Nanobody design against an archaeal DUF3303 domain-containing protein

The surface covered by the nanobody combined a helical face and a neighbouring strand edge of the target, a DUF3303 domain-containing protein from Archaea. All structures and effects on binding described here came from prediction, with nothing measured in a laboratory.

Target sequence: MLVMQAVKHPADLCPAYNEKYRAMTVEWYEKIEQLASKHGVKFLGSYSDHMAHIVFALYDTPSMDSLLKMFAEPEMSAPLAFCKGRVFPVYDHKTTLSMIKK

Starting nanobody: QVQLQESGGGVVGPGGSLRLACAFSGRTDGIKIVAWFRQTPGEERDFVAAIFPKSGFESYGDFVEGRFTITRDNAKNTVNLQMNFLKPEDTADYYCAAVVRESDGKAEIYWGQGTQVTVSS

Computed backbone of the complex, before any changes:
């Protein structure tokens, strides 16, 4: 199942300007594929809205259970301090097209 | 190892509010994430909300945006789900889950028994 994670960080804690949170963010990016794979989760990509300070991450996961276990890894949870987030299912365009043609 | 007990479910009219509680007992020192899920008969569980107890990071499923709030009460060893502006489509069994990192570094999920929420039209 495809799941989107959207995480908003405060502007004053942006990794571009804050050395401590930059180090945590670098580790997140460097380890996400390996740690996702450890839990049967495929990391499909991460996309940043720098002006809004929102990072989007897309996963293909067998379940929310597996995804939450991956989020529990220290390297995945450390940069999420003081952030707010949303986690929600998404559908590729072929799935959406199939649904609306019925 | 970790036991979870949900409470606070019930019957409410549309636009009403309920407060669910998840109480933890047993070996709770390894809990990394507490989450709420919901399920209707014959369907997969839907993610509702999660909290990372140490950092306080909160995350919500798309369909509950702005209506539900997850909070932690360290003194009572509980995690609560405040549910406002309830709709008939929120009718489900609500399950608490804890993601625990065991001493061997593996993550396990422990589930509560569920509490029924019914929003009657």
């Amino acid at each position: 199942m495809l799941v989107m994670q959207a995480v908003k960080h405060p502007a004053d804690l942006c990794p571009a300007y804050n050395e401590k949170y930059r180090a945590m963010t670098v580790e997140w990016y460097e380890k996400i594929e390996q740690l996702a794979s450890k839990h049967g989760v495929k990391f499909l990509g991460s996309y940043s809205d720098h002006m809004a300070h929102i990072v989007f991450a897309l996963y293909d996961t067998p379940s929310m259970d597996s995804l939450l276990k991956m989020f529990a890894e220290p390297e995945m949870s450390a940069p999420l301090a003081f952030c707010k987030g949303r986690v929600f299912p998404v559908y590729d365009h072929k799935t959406t097209l199939s649904m609306i043609k019925k | 190892q970790v036991q979870l007990q949900e409470s606070g479910g019930g019957v409410v009219g549309p636009g009403g509010s309920l407060r669910l509680a998840c109480a933890f007992s047993g070996r709770t020192d390894g809990i990394k994430i507490v989450a709420w899920f919901r399920q209707t008969p014959g369907e997969e569980r839907d993610f509702v909300a999660a909290i990372f107890p140490k950092s306080g990071f909160e995350s919500y499923g798309d369909f509950v945006e702005g209506r539900f709030t997850i909070t932690r009460d360290n003194a009572k060893n509980t995690v609560n789900l405040q549910m406002n502006f309830l709709k008939p489509e929120d009718t489900a069994d609500y399950y608490c889950a804890a993601v625990v990192r065991e001493s061997d570094g593996k993550a396990e999920i422990y589930w509560g028994q569920g509490t029924q929420v019914t929003v009657s039209s």

Numbering runs sequentially along each chain, without an antibody scheme. Initially, the binder's CDR1 and CDR3 lay against the helical stretch around target L68, K69 and A72, while framework residues F37 and F47 covered target M64. CDR2 reached target L80 and paired with the strand at G85. Each variant was made from, and compared with, the best design so far, called the parent.

1. The first variant combined G to S at position 30, V to L at position 34 and K to N at position 106. It scored level with the parent and was set aside. None of these positions held a steady target contact before or after. Three hydrogen bonds to the target backbone disappeared elsewhere, without evident cost.

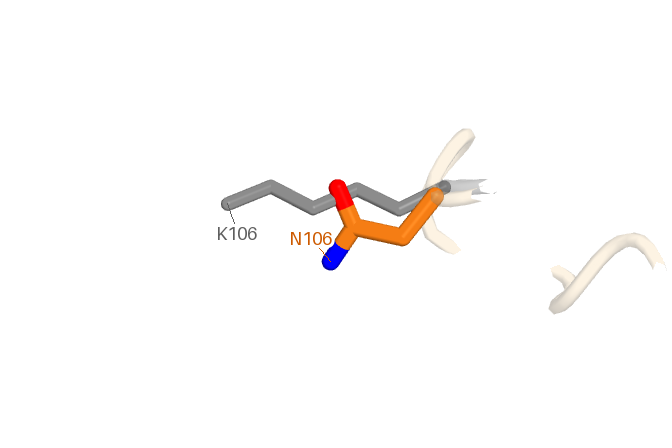
K to N at position 106, with no target residue near enough to draw; close-ups show old side chains in gray, new ones in orange and target residues in blue. Throughout, dashed lines are the polar contacts of just the one model drawn; a bond that most other predictions lack is treated as absent in the text.

2. With F to E at position 57 and S to A at position 59, the nanobody was predicted to bind more weakly. No reliable pose emerged. Binder F57 had rested on target V7, L80 and C83 to G85, whereas S59 only grazed the strand. Placing a carboxylate on that largely nonpolar patch was the likelier problem, though the edits were not separated.

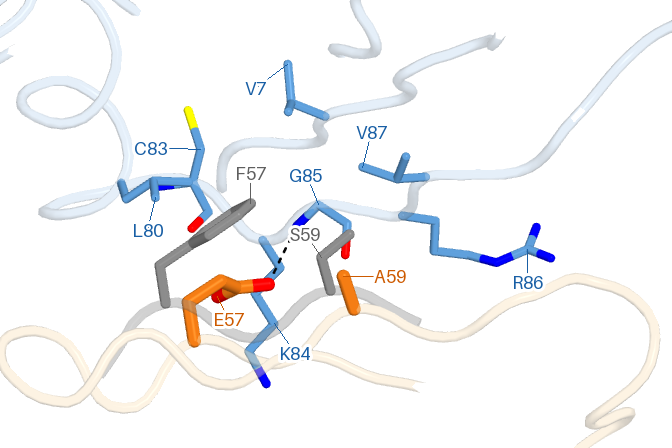
F to E at position 57 and S to A at position 59, with target V7, L80 and C83 to V87.

3. G to D at position 56 and A to I at position 107 gave a variant superior by the score, which became the parent. Binder A107 had reached only target K69; the larger isoleucine also met H39, A72 and E73, plausibly covering more nonpolar surface. D56 just brushed target C83 and K84. Elsewhere, binder D62 gained a hydrogen bond to target Y91 and E58 lost one to G85.

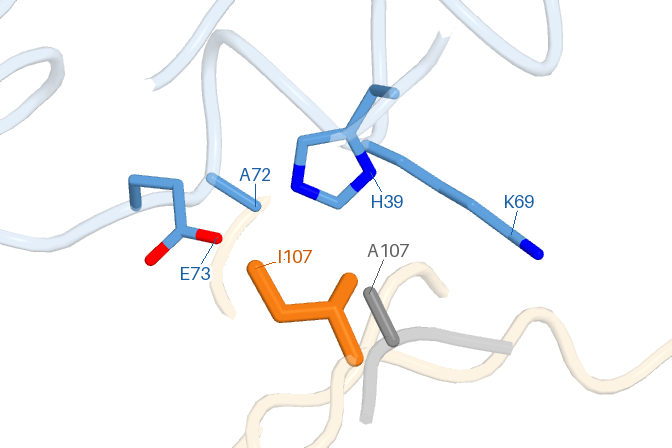
A to I at position 107, with target H39, K69, A72 and E73.

4. Next came S to W at position 55 and V to F at position 99. Predicted binding was essentially unchanged, and the parent stayed. The tryptophan added target S77 and A81 to the serine's contact with L80, and the phenylalanine added D65 to L68 and K69. Lost packing, including binder F57 on target V7, may have offset the extra coverage.

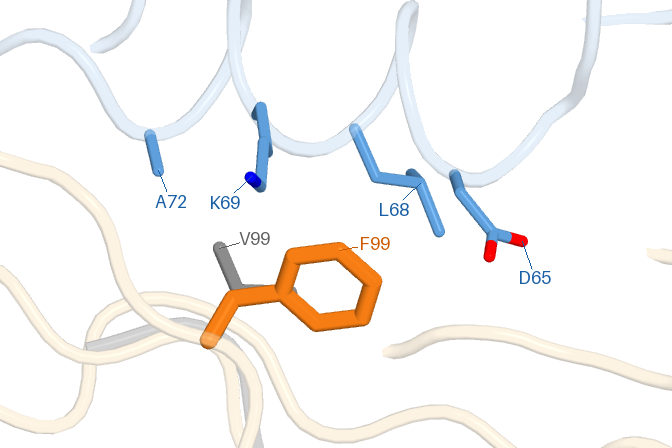
V to F at position 99, with target D65, L68, K69 and A72.

5. A variant carrying F to Y at position 52, S to D at position 55 and S to R at position 59 was inferior by the score. Binder Y52 hydrogen-bonded to the backbone of target F71, but D55 lost touch with L80. R59 lay against target F71 and V87 without the serine's hydrogen bond to the V87 backbone. Two new charges beside nonpolar surface may have outweighed the tyrosine's bond.

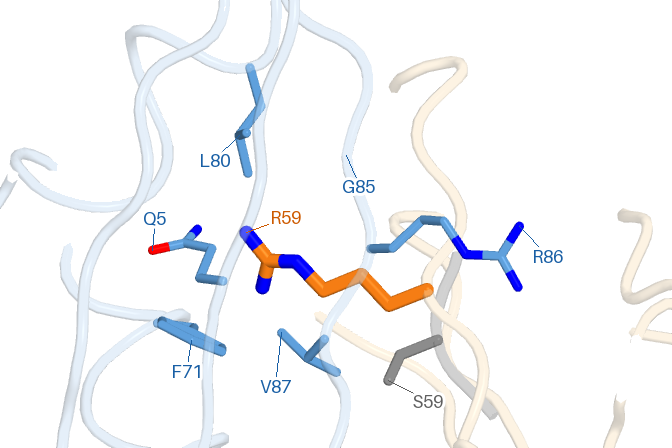
S to R at position 59, with target F71, L80 and G85 to V87.

6. The single edit S to A at position 55 was predicted to tighten binding and was carried forward. Both side chains touched target L80, and binder A50 now met target L68. Dropping a hydroxyl beside a leucine may have lowered the cost of shedding water there.

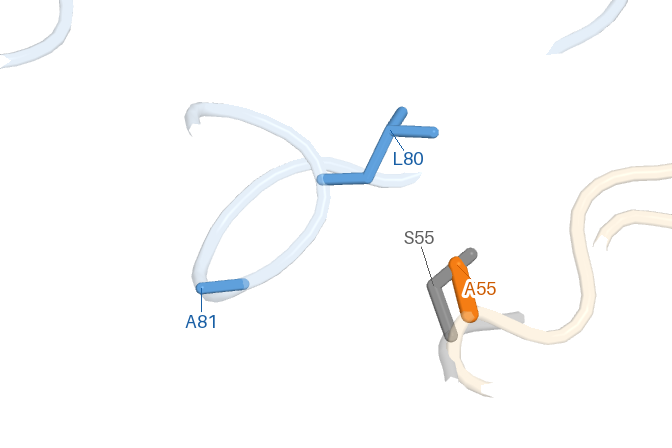
S to A at position 55, with target L80 and A81.

7. I to G at position 33, F to K at position 57 and I to M at position 107 together weakened predicted binding. The pose shifted. Glycine gave up binder I33's contacts with target L68, F71 and A72, and K57 left the patch around V7 and L80, merely skimming A81. M107 kept the isoleucine's partners and added a hydrogen bond to target K69, so the two vacated hydrophobic sites seemed more responsible.

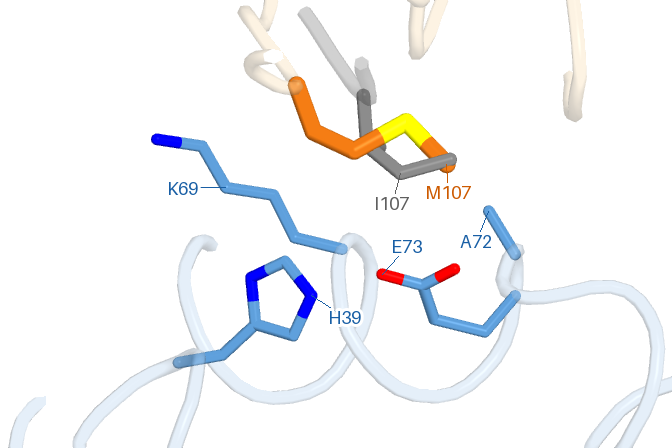
I to M at position 107, with target H39, K69, A72 and E73.

8. The edits I to M at position 33, S to I at position 59 and I to E at position 107 left the variant far inferior by the score. The model could not place it with confidence. Isoleucine lacked the hydroxyl with which binder S59 could bond to target V87, and E107 would have brought a negative charge near target E73. Either might have hurt, as might reshaping position 33 against target L68 and F71.

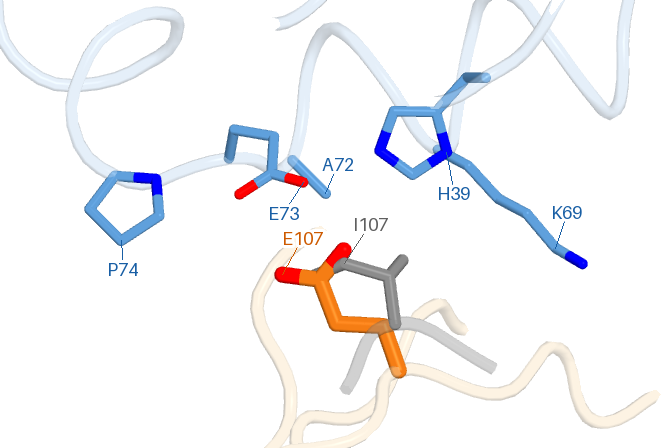
I to E at position 107, with target H39, K69 and A72 to P74.

9. After D to G at position 56 and R to G at position 101, the design was predicted to bind more weakly. Position 56 had no steady contact in either form, but binder R101 had leaned on target P74, which glycine no longer reached. That loss, or the flexibility of two added glycines, could explain the decline.

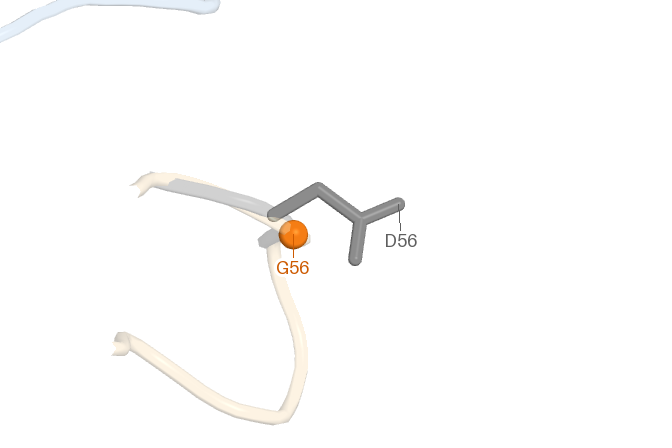
D to G at position 56, with no target residue close enough to appear.

10. This variant joined A to L at position 50, A to W at position 55 and V to K at position 99. Its predicted binding was much weaker. No dependable pose was found. Tryptophan at 55 had been tolerated in variant 4, which directed suspicion to the other edits: L50 may have crowded target L68, and K99 would have put a positive charge against target L68 and K69.

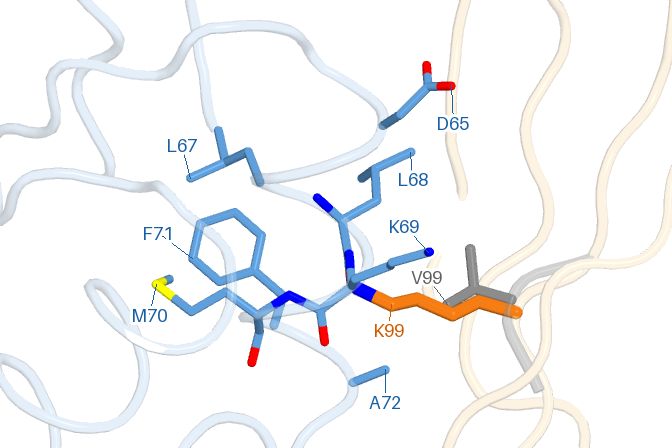
V to K at position 99, laid onto the earlier design's pose, with target D65 and L67 to A72.

11. F to I at position 57 with R to L at position 101 was predicted to bind more tightly, and both edits entered the parent. Binder I57 retained target V7 and L80 while giving up Q5 and V87. Its neighbours D56 and E58 gained backbone hydrogen bonds to target C83 and V87, suggesting that the smaller, β-branched residue favored strand pairing. L101 kept the arginine's contact with target P74, without the charge.

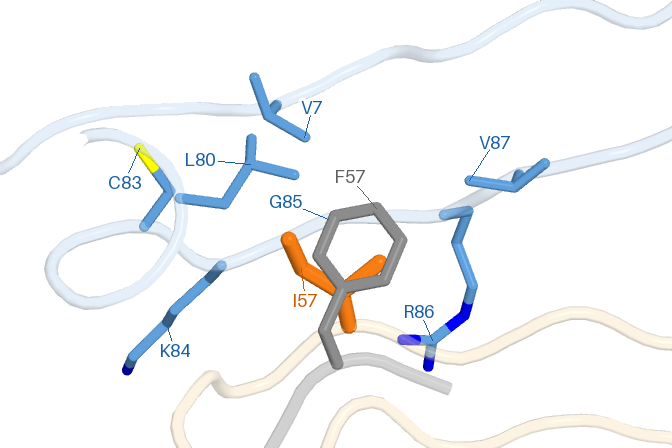
F to I at position 57, with target V7, L80 and C83 to V87.

12. Combining G to S at position 30, P to L at position 53 and K to F at position 54 proved superior by the score, so all three were kept. Binder K54 had scarcely reached target A81, whereas the phenylalanine settled onto S77, L80 and A81. Binder F52 exchanged target L80 for L68. Positions 30 and 53 stayed clear of the target, making the new ring the likeliest contributor, although losing the proline could have altered the loop.

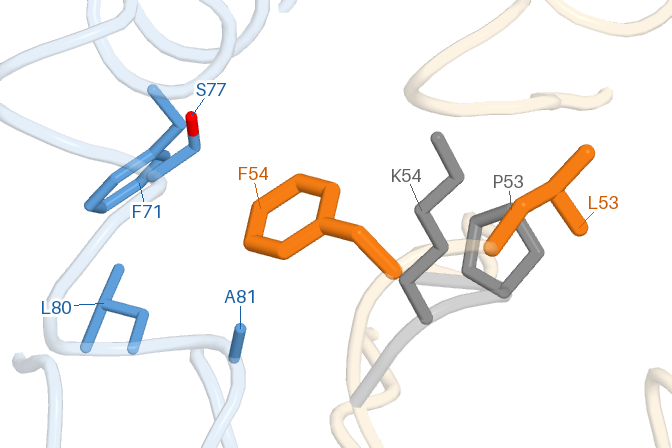
K to F at position 54 and P to L at position 53, with target F71, S77, L80 and A81.

13. With F to Y at position 52 and F to S at position 54, predicted binding weakened sharply. Serine left the ring's site on target S77 and L80, keeping only a faint touch on A81. Y52 retained target F71 but traded L68 for L80, and binder I57 lost target V7. Uncovering the helix probably mattered, though the tyrosine may have shared the blame.

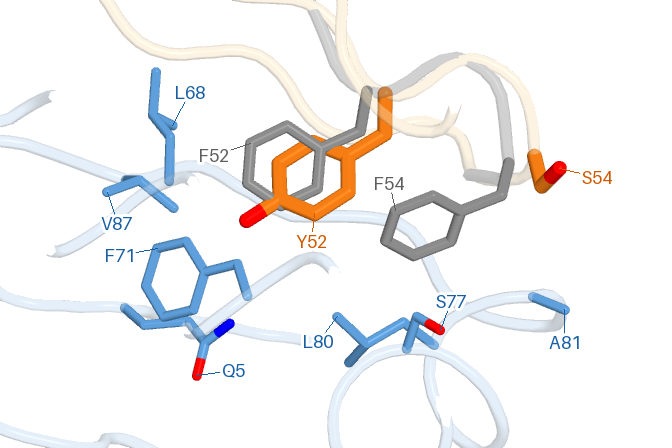
F to Y at position 52 and F to S at position 54, with target L68, F71, S77, L80 and A81.

14. S to P at position 103 and E to P at position 108 made no real difference to the score and were not retained. Neither CDR3 position had a steady target contact in either design, and binder I107 lost target H39. Any stiffening of the loop brought no apparent benefit.

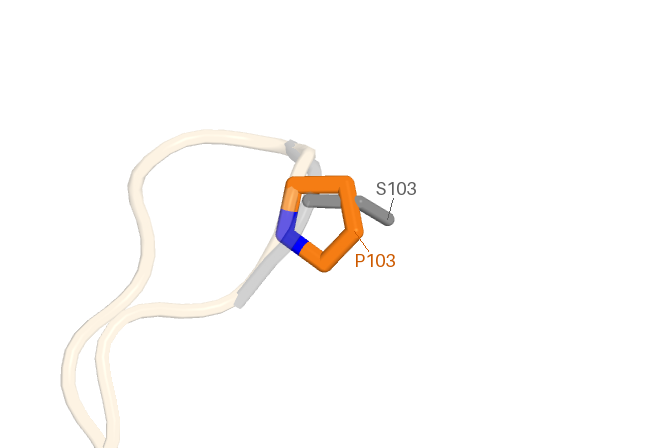
S to P at position 103, with no target residue near enough to show.

15. The variant with I to Q at position 57, S to E at position 59 and I to P at position 107 was inferior by the score. Binder Q57 hydrogen-bonded to the backbone of target G85 but abandoned V7 and L80. E59 still bonded to target V87, and P107 kept the isoleucine's partners. Binder D56 gained a salt bridge to target K84 while losing its backbone bond to C83. The new polar contacts apparently could not replace the hydrophobic packing.

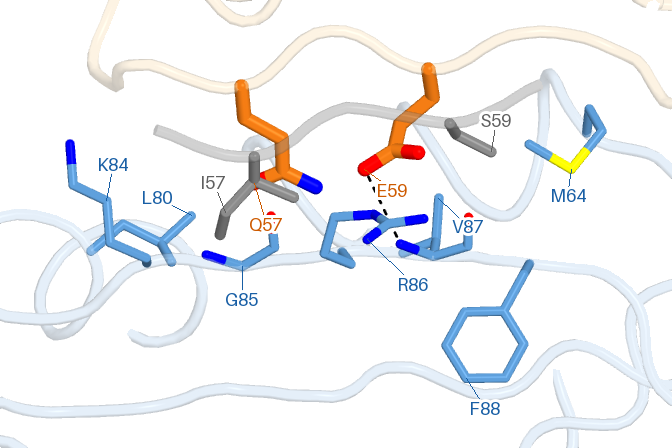
I to Q at position 57 and S to E at position 59, with target L80 and K84 to F88.

16. F to K at position 54 and I to F at position 57 restored two starting residues, and the result was predicted to bind more weakly. Binder K54 made no steady contact. F57 kept target L80 but missed V7, and the backbone bonds from binder D56 to C83 and E58 to V87 vanished. A new salt bridge from binder R45 to target D65 evidently did not compensate.

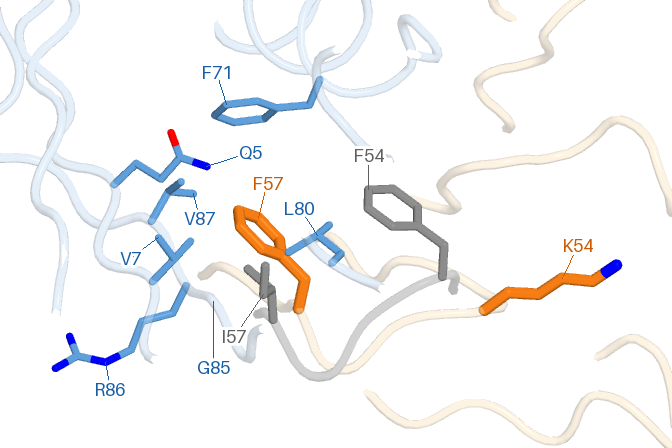
I to F at position 57 and F to K at position 54, with target V7, F71, L80 and G85 to V87.

Variant 12 was the best design overall, far superior to the start by the score and with a confidently predicted interface. It carried S30, L53, F54, A55, D56, I57, L101 and I107.

Final nanobody: QVQLQESGGGVVGPGGSLRLACAFSGRTDSIKIVAWFRQTPGEERDFVAAIFLFADIESYGDFVEGRFTITRDNAKNTVNLQMNFLKPEDTADYYCAAVVLESDGKIEIYWGQGTQVTVSS

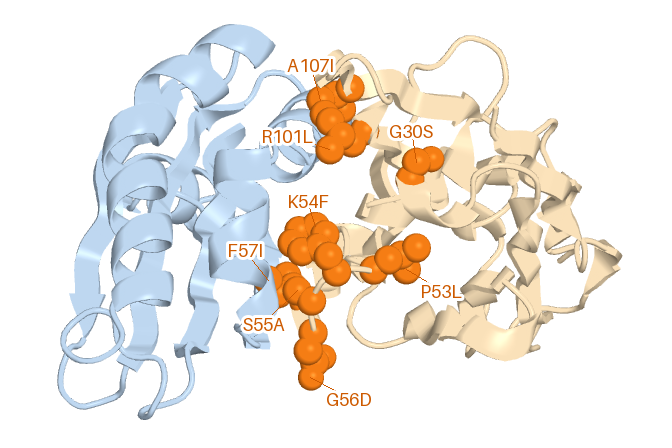
The final complex, with the target pale blue, the binder pale orange and side chains that differ from the start as orange spheres.

For this target, the predictions favored nonpolar cover over the helices alongside backbone pairing at the strand edge. On the helices, that meant binder I33 and F52 against target L68 and F71, an aromatic at 54 over S77, L80 and A81, and an alanine at 55. In CDR3, it meant hydrophobic residues at 99 against target L68 and K69, at 101 against P74, and at 107 between H39, K69, A72 and E73. At the strand, the best designs had isoleucine at 57 on target V7 and L80, backbone bonds from 56 and 58, and serine at 59 bonding to target V87.

The predictions argued against charged or polar residues at 54 and 57, and against glycine at 33 or 101. Variants with charges at 55, 59, 99 or 107, tyrosine at 52 or leucine at 50 also scored lower. Only the alanine at 55 was tested alone, so the other preferences remain inferences from combined edits.